Researcher: The target is a phage protein with this sequence: MIITGMKHFESVCQKKLVEWYNKNRSETPIDLGDVFIVWSCKTLQNYKCLVSTAVSGDGIYAEYTFNGDKQELYEDVYKKLTNTCHKDE

The starting antibody Fv, with its heavy chain (HC) and light chain (LC) each numbered sequentially, is: VH: QVQLVQSGAEVKKPGASVKVSCKASGYDFEKYSIHWVRQAPGQGLEWMGRIATYDGETKYAPRLQDRVTMTRDTSTSTVYMELSSLRSEDTAVYYCARLILGNEGLPDYWGQGTTVTVSS VL: DVVMTQSPLSLPVTLGQPASISCKSSQSLLDYNGKNALNWFQQRPGQSPRRLIYEASNRDSGVPDRFSGSGSGTDFTLKISRVEAEDVGVYYCMQYIKAPLTFGQGTRLEIK

Folding the sequences together gives this model.
Amino acid sequence: MIITGMKHFESVCQKKLVEWYNKNRSETPIDLGDVFIVWSCKTLQNYKCLVSTAVSGDGIYAEYTFNGDKQELYEDVYKKLTNTCHKDE
Amino acid sequence: QVQLVQSGAEVKKPGASVKVSCKASGYDFEKYSIHWVRQAPGQGLEWMGRIATYDGETKYAPRLQDRVTMTRDTSTSTVYMELSSLRSEDTAVYYCARLILGNEGLPDYWGQGTTVTVSS
Amino acid sequence: DVVMTQSPLSLPVTLGQPASISCKSSQSLLDYNGKNALNWFQQRPGQSPRRLIYEASNRDSGVPDRFSGSGSGTDFTLKISRVEAEDVGVYYCMQYIKAPLTFGQGTRLEIK
């Protein structure tokens, strides 16, 4: 896999989450406008970002890590387990 | 102010092809797919397929997949639907639509429709 | 393909009275998140379709509160609490759990 910069990395990751979501959650596709970059960074030859969906209630986040030495992209998909409001101590 | 504006009415003979355009404005064209839905006179709605506007990937209804081709031109924010080997039963109003299927509460938008008449 | 069956196909209603339209699917429309992949559309005479209800029960912005959607899984209902003259048209349910997207046959609502 060839990554030519941060913008390219982010675009690849957004497309990967759309593909994952459509394969694993729905046969009816969500669109590129339904995912967004939460944050991204580059350290030496490595890239990392977190991508979220605009689909309310699904609780899906994906973390992408690109190893620049191996030119490999890793995809970790997370699902929210709980949401708790702590009002008192 | 999202708009989908379609090309004008067409009259075709059996065996010909028709190509209908749909120009999108008012939103980021590459972010949402365009779907095509047709309606024969006095009949219900039939989904024909969709095109993902950012890369051109398509999904067609199996009944039509041998005869339908959808393309897009990102420089003009325009989608095209071409139906070949026309038959009289292809006489219909053809709609393009930005359907929202997984993102709660975002509105759909529909084109005004294009009448295609196939007659001998 | 997922078959969507609407009843009745023709629905004459007295102005001001309630109306109810049934939509049944050949398989469950519940997605992974427990949401129903079912929308309702209205098509007034001579116009493009307009979405009224998304995810079985949520009204779109600008849709009067006399319209309501209910149901889950395979059985869905669109209700109009008090029919008005502007409600004349054809109503369609549409599933999007599985491609190809499919519509019910339509229910023509008319004032008698």

Modeller: All structures and outcomes here are computed predictions, not experimental measurements.

Researcher: Is HC Y54R + HC L101T predicted to reduce affinity for the target?

Modeller: Yes, predicted affinity falls sharply, so the start remains the working design. HC Tyr54 in CDR-H2 rests against target Lys15 and Leu32, while HC Leu101 in CDR-H3 only grazes target Thr28. The variant cannot be placed reliably. Replacing an aromatic ring with a positive charge beside a lysine is a plausible cause, but neither edit is tested alone.

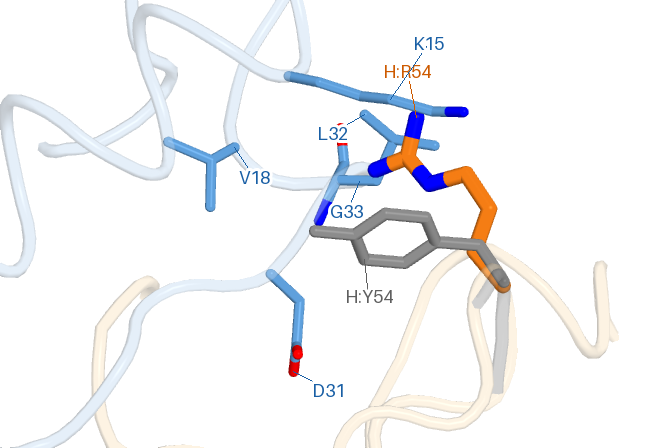
HC Y54R laid onto the earlier design's pose, with the old side chain gray, the new one orange, and target residues including Lys15 and Leu32 blue. Dashes in these pictures mark polar contacts in a single prediction; the text goes by what most predictions agree on, which may be fewer bonds.

Researcher: Does HC K31S + HC R50L make the modelled binder stickier?

Modeller: No, it is predicted to be far less sticky, and both edits are dropped. HC Lys31 in CDR-H1 shares a backbone hydrogen bond with target Gly33, and HC Arg50 in CDR-H2 lies against target Pro29. Serine could keep a backbone bond, which casts suspicion on losing the arginine, though there is no trustworthy pose to confirm it.

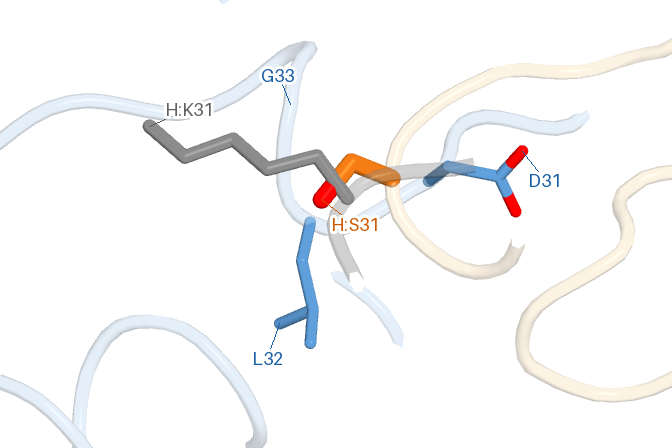
HC K31S with target Asp31, Leu32 and Gly33.

Researcher: Does LC Y32W give better predicted affinity than the working design has?

Modeller: No, about equal, so the tyrosine stays. In CDR-L1, LC Tyr32 leans on target Arg25. The larger tryptophan also reaches target Tyr21, Asp58, Ile60 and Lys79, and the contacts do not explain why that wider coverage brings no gain.

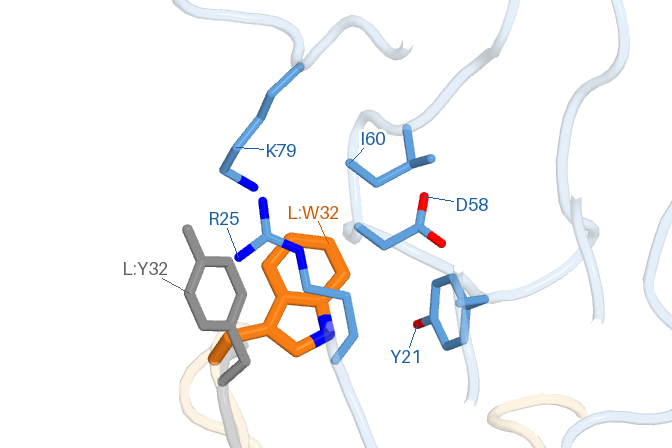
LC Y32W with target Tyr21, Arg25, Asp58, Ile60 and Lys79.

Researcher: Assess whether LC A99L damages predicted binding.

Modeller: It doesn't; predicted binding improves, and the edit enters the working design. LC Ala99 in CDR-L3 scarcely reaches target Glu27 and Thr28, whereas leucine settles against target Thr28 and Pro29. The longer nonpolar side chain probably fills space beside the proline ring in this loop.

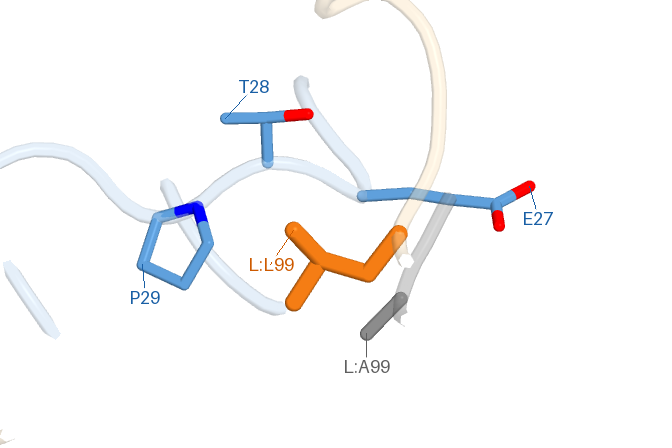
LC A99L with target Glu27, Thr28 and Pro29.

Researcher: Is HC G102H + LC K35V expected to bind more strongly or more weakly than the working design?

Modeller: More strongly in the prediction, and both edits are kept. HC Gly102 in CDR-H3 offers only a backbone hydrogen bond to target Ser56. Histidine keeps it, bonds to the backbone of target Thr28 and Pro29, and nestles against Thr28, Ile30 and Val55. In CDR-L1, LC Val35 sits against target Ser56, which the lysine only skims in the preceding design. LC Asn33 and LC Glu55 also gain hydrogen bonds to that serine. A closer fit to both target loops may explain the gain, but neither edit can take sole credit.

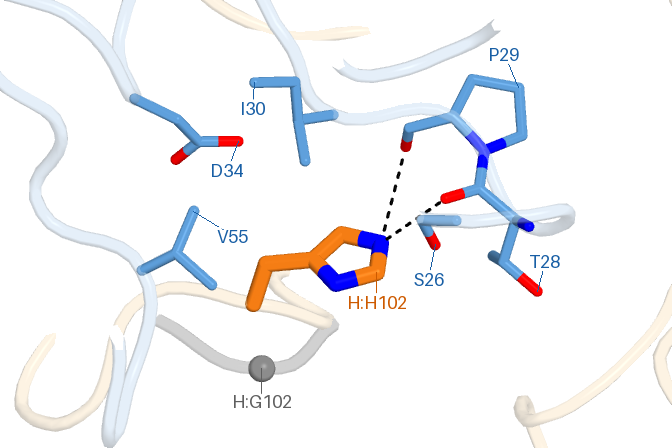
HC G102H with target Thr28, Pro29, Ile30 and Val55.

Researcher: Does HC R50V + LC N33M reduce computed affinity?

Modeller: Yes, by a large margin, so the pair is discarded. In the working design, HC Arg50 touches target Pro29 and forms a salt bridge with Asp31; valine makes no lasting contact. LC Asn33 in CDR-L1 hydrogen-bonds to target Arg25 and the Ser56 backbone, while methionine merely lies along Val55, Gly57 and Asp58. HC His102 also loses bonds to the target backbone. The cost may come from loosening several places at once.

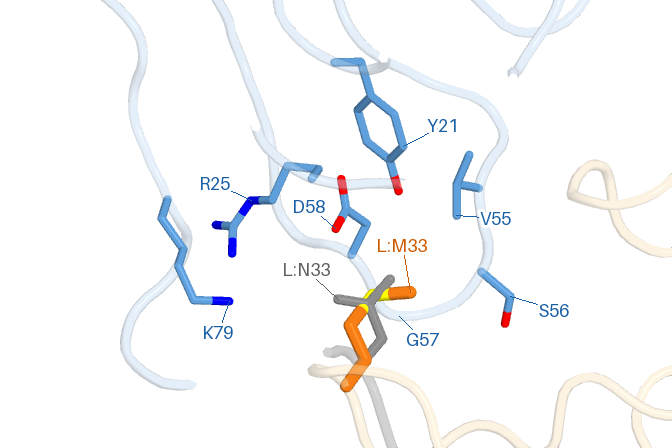
LC N33M with target Arg25, Val55, Ser56, Gly57 and Asp58.

Researcher: Is HC K31L predicted to make the binder stickier?

Modeller: No, about equally sticky, and the lysine stays. Leucine preserves the backbone hydrogen bonds to target Leu32 and Gly33 and adds some packing against Leu32. This position appears to work mainly through its backbone.

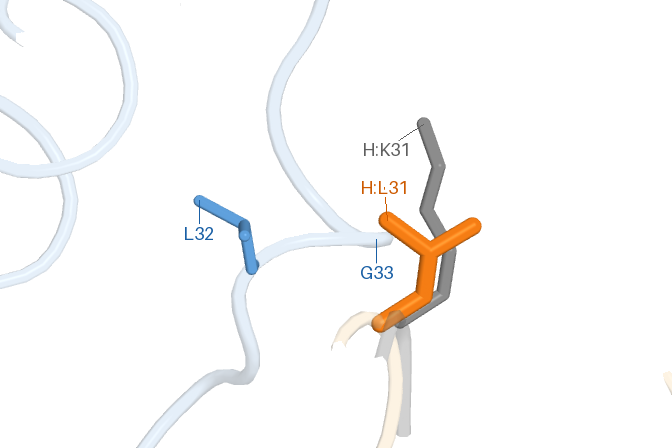
HC K31L with target Leu32 and Gly33.

Researcher: Does HC R50I + LC N33E offer better modelled affinity than the working design?

Modeller: No, modelled affinity is poorer, and neither edit is kept. HC Ile50 loses the salt bridge to target Asp31 and hardly reaches Pro29. LC Glu33 forms salt bridges with target Arg25 and Lys79 but gives up the bond to Ser56, which also loses contacts with HC His102, LC Val35 and LC Glu55. The new charge pairs apparently cannot offset the combined losses.

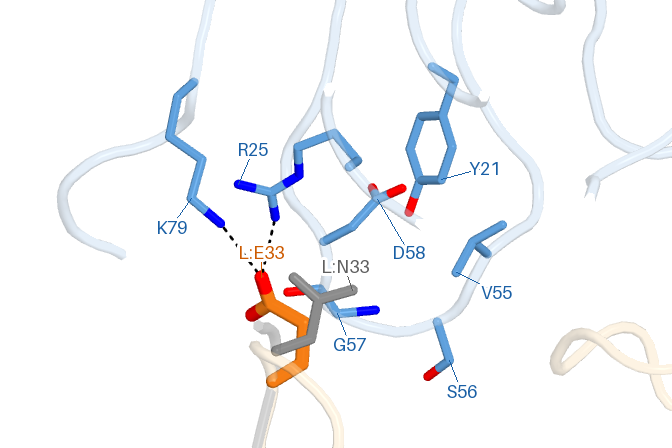
LC N33E with target Arg25, Ser56, Asp58 and Lys79.

Researcher: Assess whether HC K31T + LC I97L harms computed binding.

Modeller: It doesn't; computed binding is stable, and the working design is unchanged. HC Thr31 retains the backbone bonds to target Leu32 and Gly33. In CDR-L3, LC Ile97 only brushes target Glu27 and Thr28, while leucine bonds to Thr28 through its own backbone. Meanwhile LC Leu99 slips off target Pro29, so small gains and losses may cancel.

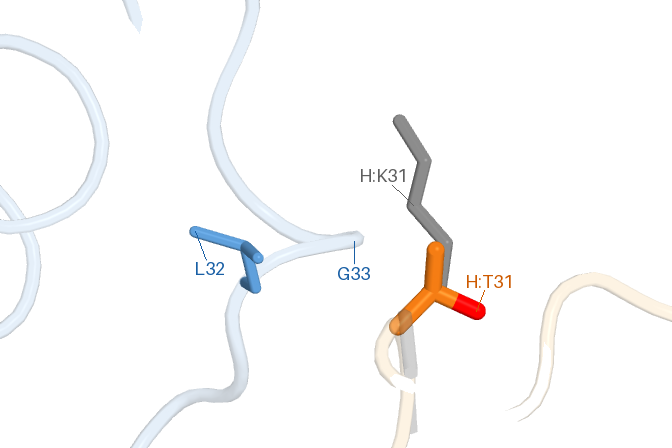
HC K31T with target Leu32 and Gly33.

Researcher: Is the HC E104H design a stronger or weaker predicted binder?

Modeller: Neither, it is about on par with the working design and is not adopted. HC Glu104 in CDR-H3 makes only glancing contact with target Ala54 and Ser56, and histidine is similarly peripheral. LC Tyr32 gains a hydrogen bond to target Tyr21 as HC Asn103 loses one to target Asp34, possibly an even trade.

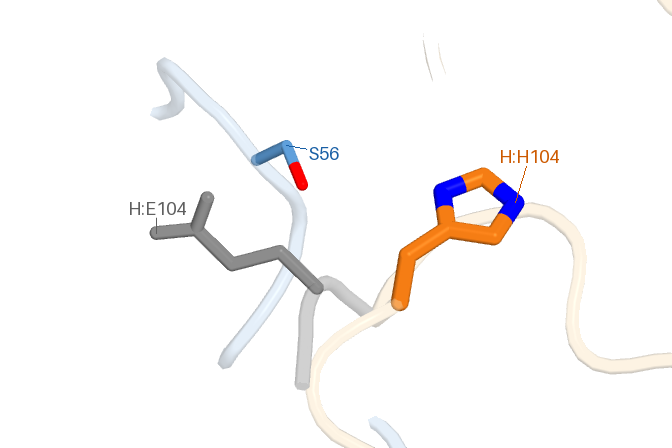
HC E104H with target Ser56.

Researcher: Would LC N33S + LC E55H be expected to lower affinity?

Modeller: No, predicted affinity stays about as it is, and the working design stands. LC Ser33 trades the asparagine's hydrogen bonds to target Arg25 and Ser56 for one to the Gly57 backbone. In CDR-L2, LC His55 loses the glutamate's bond to target Ser56, but HC Glu104 picks one up. The polar network around this loop seems able to rearrange.

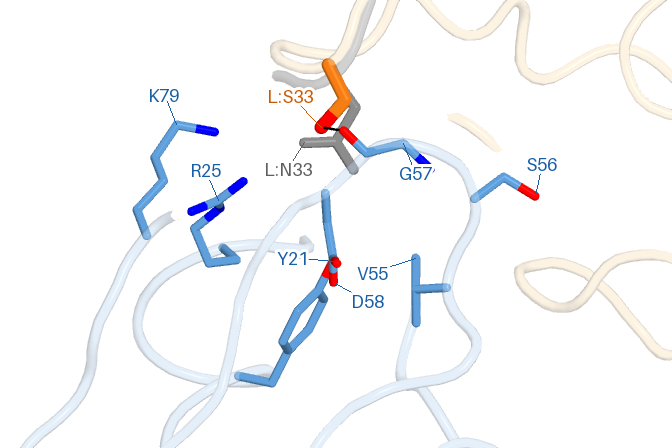
LC N33S with target Arg25, Ser56, Gly57 and Asp58.

Researcher: Does LC V35N + LC I97G make the binder stickier in the predictions?

Modeller: No, about equally sticky, so neither is carried forward. LC Asn35 replaces valine's packing against target Ser56 with a hydrogen bond to its backbone, while HC His102 and LC Asn33 each lose a bond there. LC Gly97, like the isoleucine, hardly engages target Glu27 and Thr28, suggesting that this side chain contributes little.

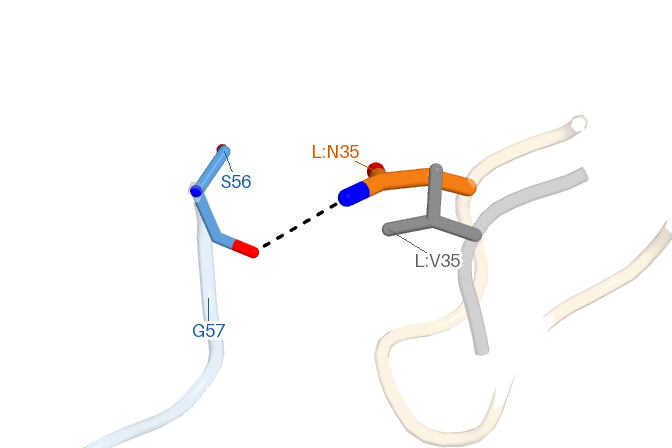
LC V35N with target Ser56 and Gly57.

Researcher: Does HC N103R + LC Y32D give better computed affinity than the working design has?

Modeller: Yes, computed affinity is better, and both edits join it. In CDR-H3, HC Asn103 hydrogen-bonds to target Asp34; arginine bonds to the Gly33 backbone instead and keeps the contact with Ala54. LC Asp32 touches target Arg25 less than tyrosine does. Charge complementarity could help, with arginine near target Asp34 and aspartate near target Arg25, but neither shows a salt bridge. The contacts alone do not explain the gain or say which edit supplies it.

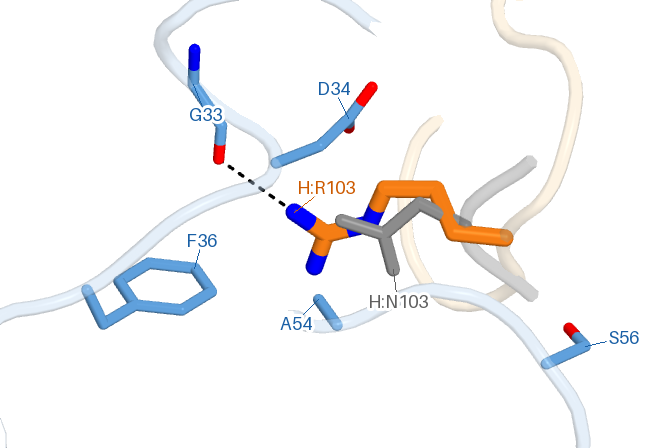
HC N103R with target Gly33, Asp34 and Ala54.

Researcher: Assess whether LC V35T damages modelled binding.

Modeller: It doesn't; modelled binding holds steady, and valine is retained. Threonine has a similar branched shape, with a hydroxyl replacing a methyl group. Its contact with target Ser56 is fainter, so close packing there seems dispensable.

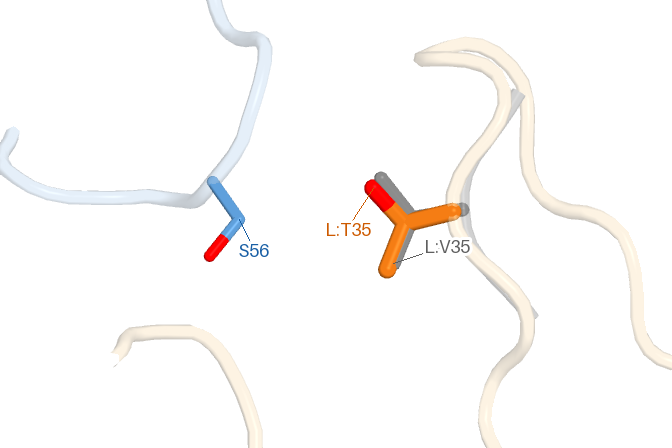
LC V35T with target Ser56.

Researcher: Is HC E57D + LC V35I predicted to be stronger or weaker than the working design?

Modeller: Neither, it is about level, and the pair is set aside. At HC position 57 in CDR-H2, neither acid has a persistent target contact, and LC Ile35 meets target Ser56 as valine does. HC Arg50 loses its salt bridge to target Asp31 without evident cost, so that bridge alone probably does not explain the setbacks in designs lacking the arginine.

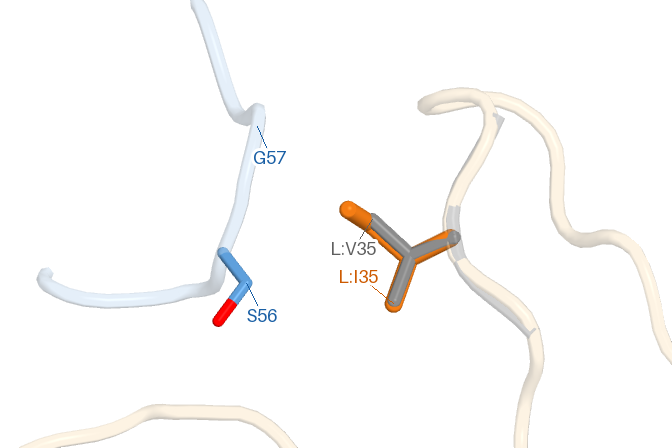
LC V35I with target Ser56 and Gly57.

Researcher: Does HC L101R + HC H102I reduce predicted affinity?

Modeller: Yes, it does, and both edits are rejected. HC Arg101 makes hydrogen bonds to target Ser26 and Thr28 that leucine cannot. However, HC Ile102 touches only target Asp34 and Val55, giving up histidine's contacts with Thr28, Pro29, Ile30 and Ser56. HC Tyr32 also loses its hold on target Asp31 and Gly33. Either the long charged arginine or isoleucine's branching near the backbone could be unsettling CDR-H3.

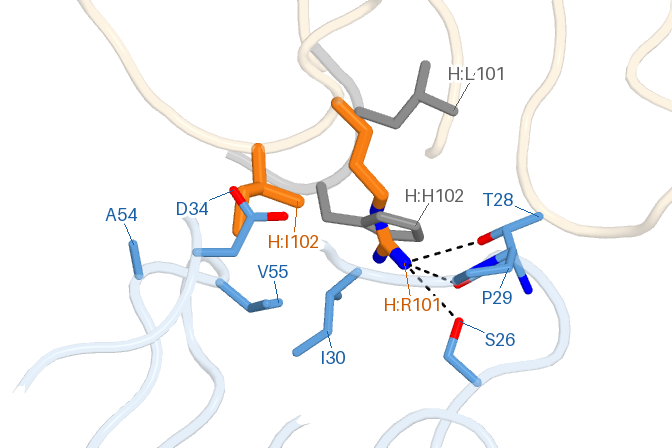
HC L101R + HC H102I with target Ser26, Thr28, Ile30, Asp34 and Val55.

Researcher: Is HC T53I + HC H102F expected to make the binder stickier?

Modeller: No, about equally sticky, leaving the working design as it is. HC position 53 in CDR-H2 has no consistent target contact with either residue. HC Phe102 fits against target Thr28, Pro29, Ile30 and Val55 and keeps the backbone bonds to Ser56. Its ring cannot make histidine's side-chain hydrogen bonds, which suggests they are not essential.

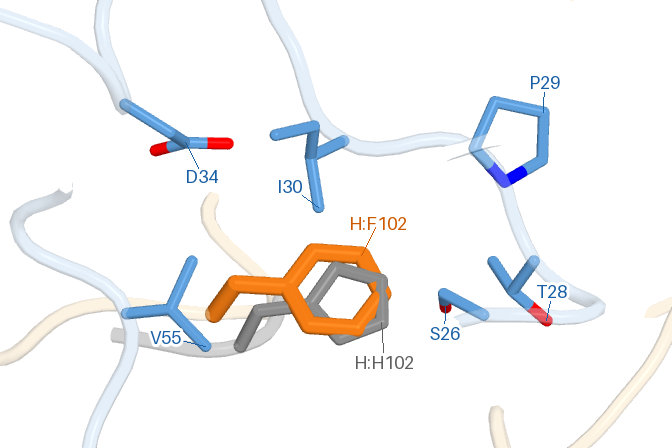
HC H102F with target Thr28, Pro29, Ile30 and Val55.

Researcher: Does HC H102A give better predicted affinity than the working design?

Modeller: No, about equal, so histidine stays. Alanine loses the contacts with target Thr28 and Pro29 but still touches Ile30 and Val55 and keeps a backbone bond to Ser56. Even the ring appears optional when those remain.

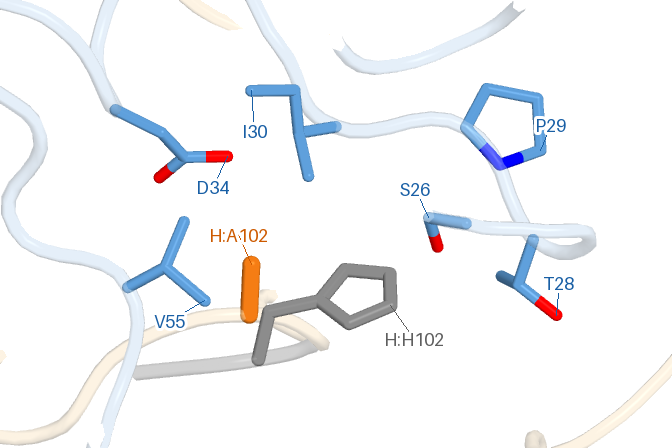
HC H102A with target Thr28, Pro29, Ile30 and Val55.

Researcher: Which design ranks best overall?

Modeller: The one carrying HC G102H + HC N103R + LC Y32D + LC K35V + LC A99L. It is predicted to bind far better than the start, with a confidently modelled interface. Its sequence is: VH: QVQLVQSGAEVKKPGASVKVSCKASGYDFEKYSIHWVRQAPGQGLEWMGRIATYDGETKYAPRLQDRVTMTRDTSTSTVYMELSSLRSEDTAVYYCARLILHREGLPDYWGQGTTVTVSS VL: DVVMTQSPLSLPVTLGQPASISCKSSQSLLDDNGVNALNWFQQRPGQSPRRLIYEASNRDSGVPDRFSGSGSGTDFTLKISRVEAEDVGVYYCMQYIKLPLTFGQGTRLEIK

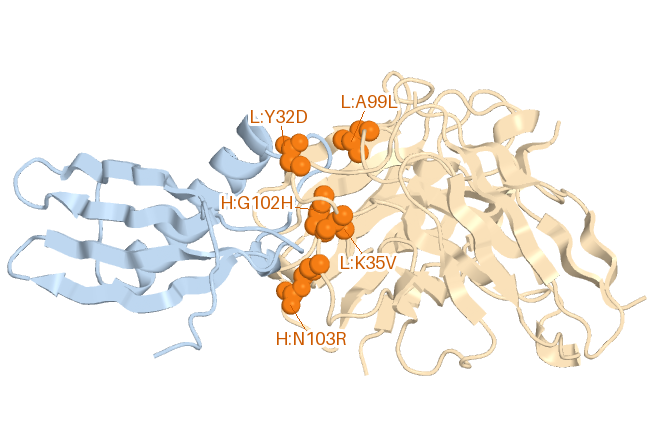
The whole final complex, with the target pale blue, the binder pale orange and side chains that differ from the start as orange spheres.

Researcher: What does this target want from a binder?

Modeller: The predictions favor holding two target stretches together, Glu27 to Gly33 and Ala54 to Gly57. HC position 102 spans them. Histidine, phenylalanine and alanine all serve there, each touching target Ile30 and Val55 with its backbone bonded to Ser56. Leucine at LC 99, against target Thr28 and Pro29, is the only improvement traced to a single edit. Arginine at HC 103 and aspartate at LC 32 are favored as a pair.

Along the first stretch, HC Tyr32 and HC Ser33 engage target Asp31, while LC Tyr96 and LC Lys98 meet target Thr28 and Glu27, though no edit tests them. Along the second, the predictions accept a small polar residue at LC 33, asparagine or serine, and valine, isoleucine, threonine or asparagine at LC 35. HC 31, HC 104 and LC 97 also tolerate change.

The predictions favor keeping the arginine at HC 50 and the aromatic ring at HC 54. They argue against aliphatic replacements at HC 50, methionine or glutamate at LC 33, HC Y54R + HC L101T, and HC L101R + HC H102I, although every such warning rests on paired edits. Extra bulk or new salt bridges do not by themselves promise better predicted binding, especially when existing contacts are lost along the way.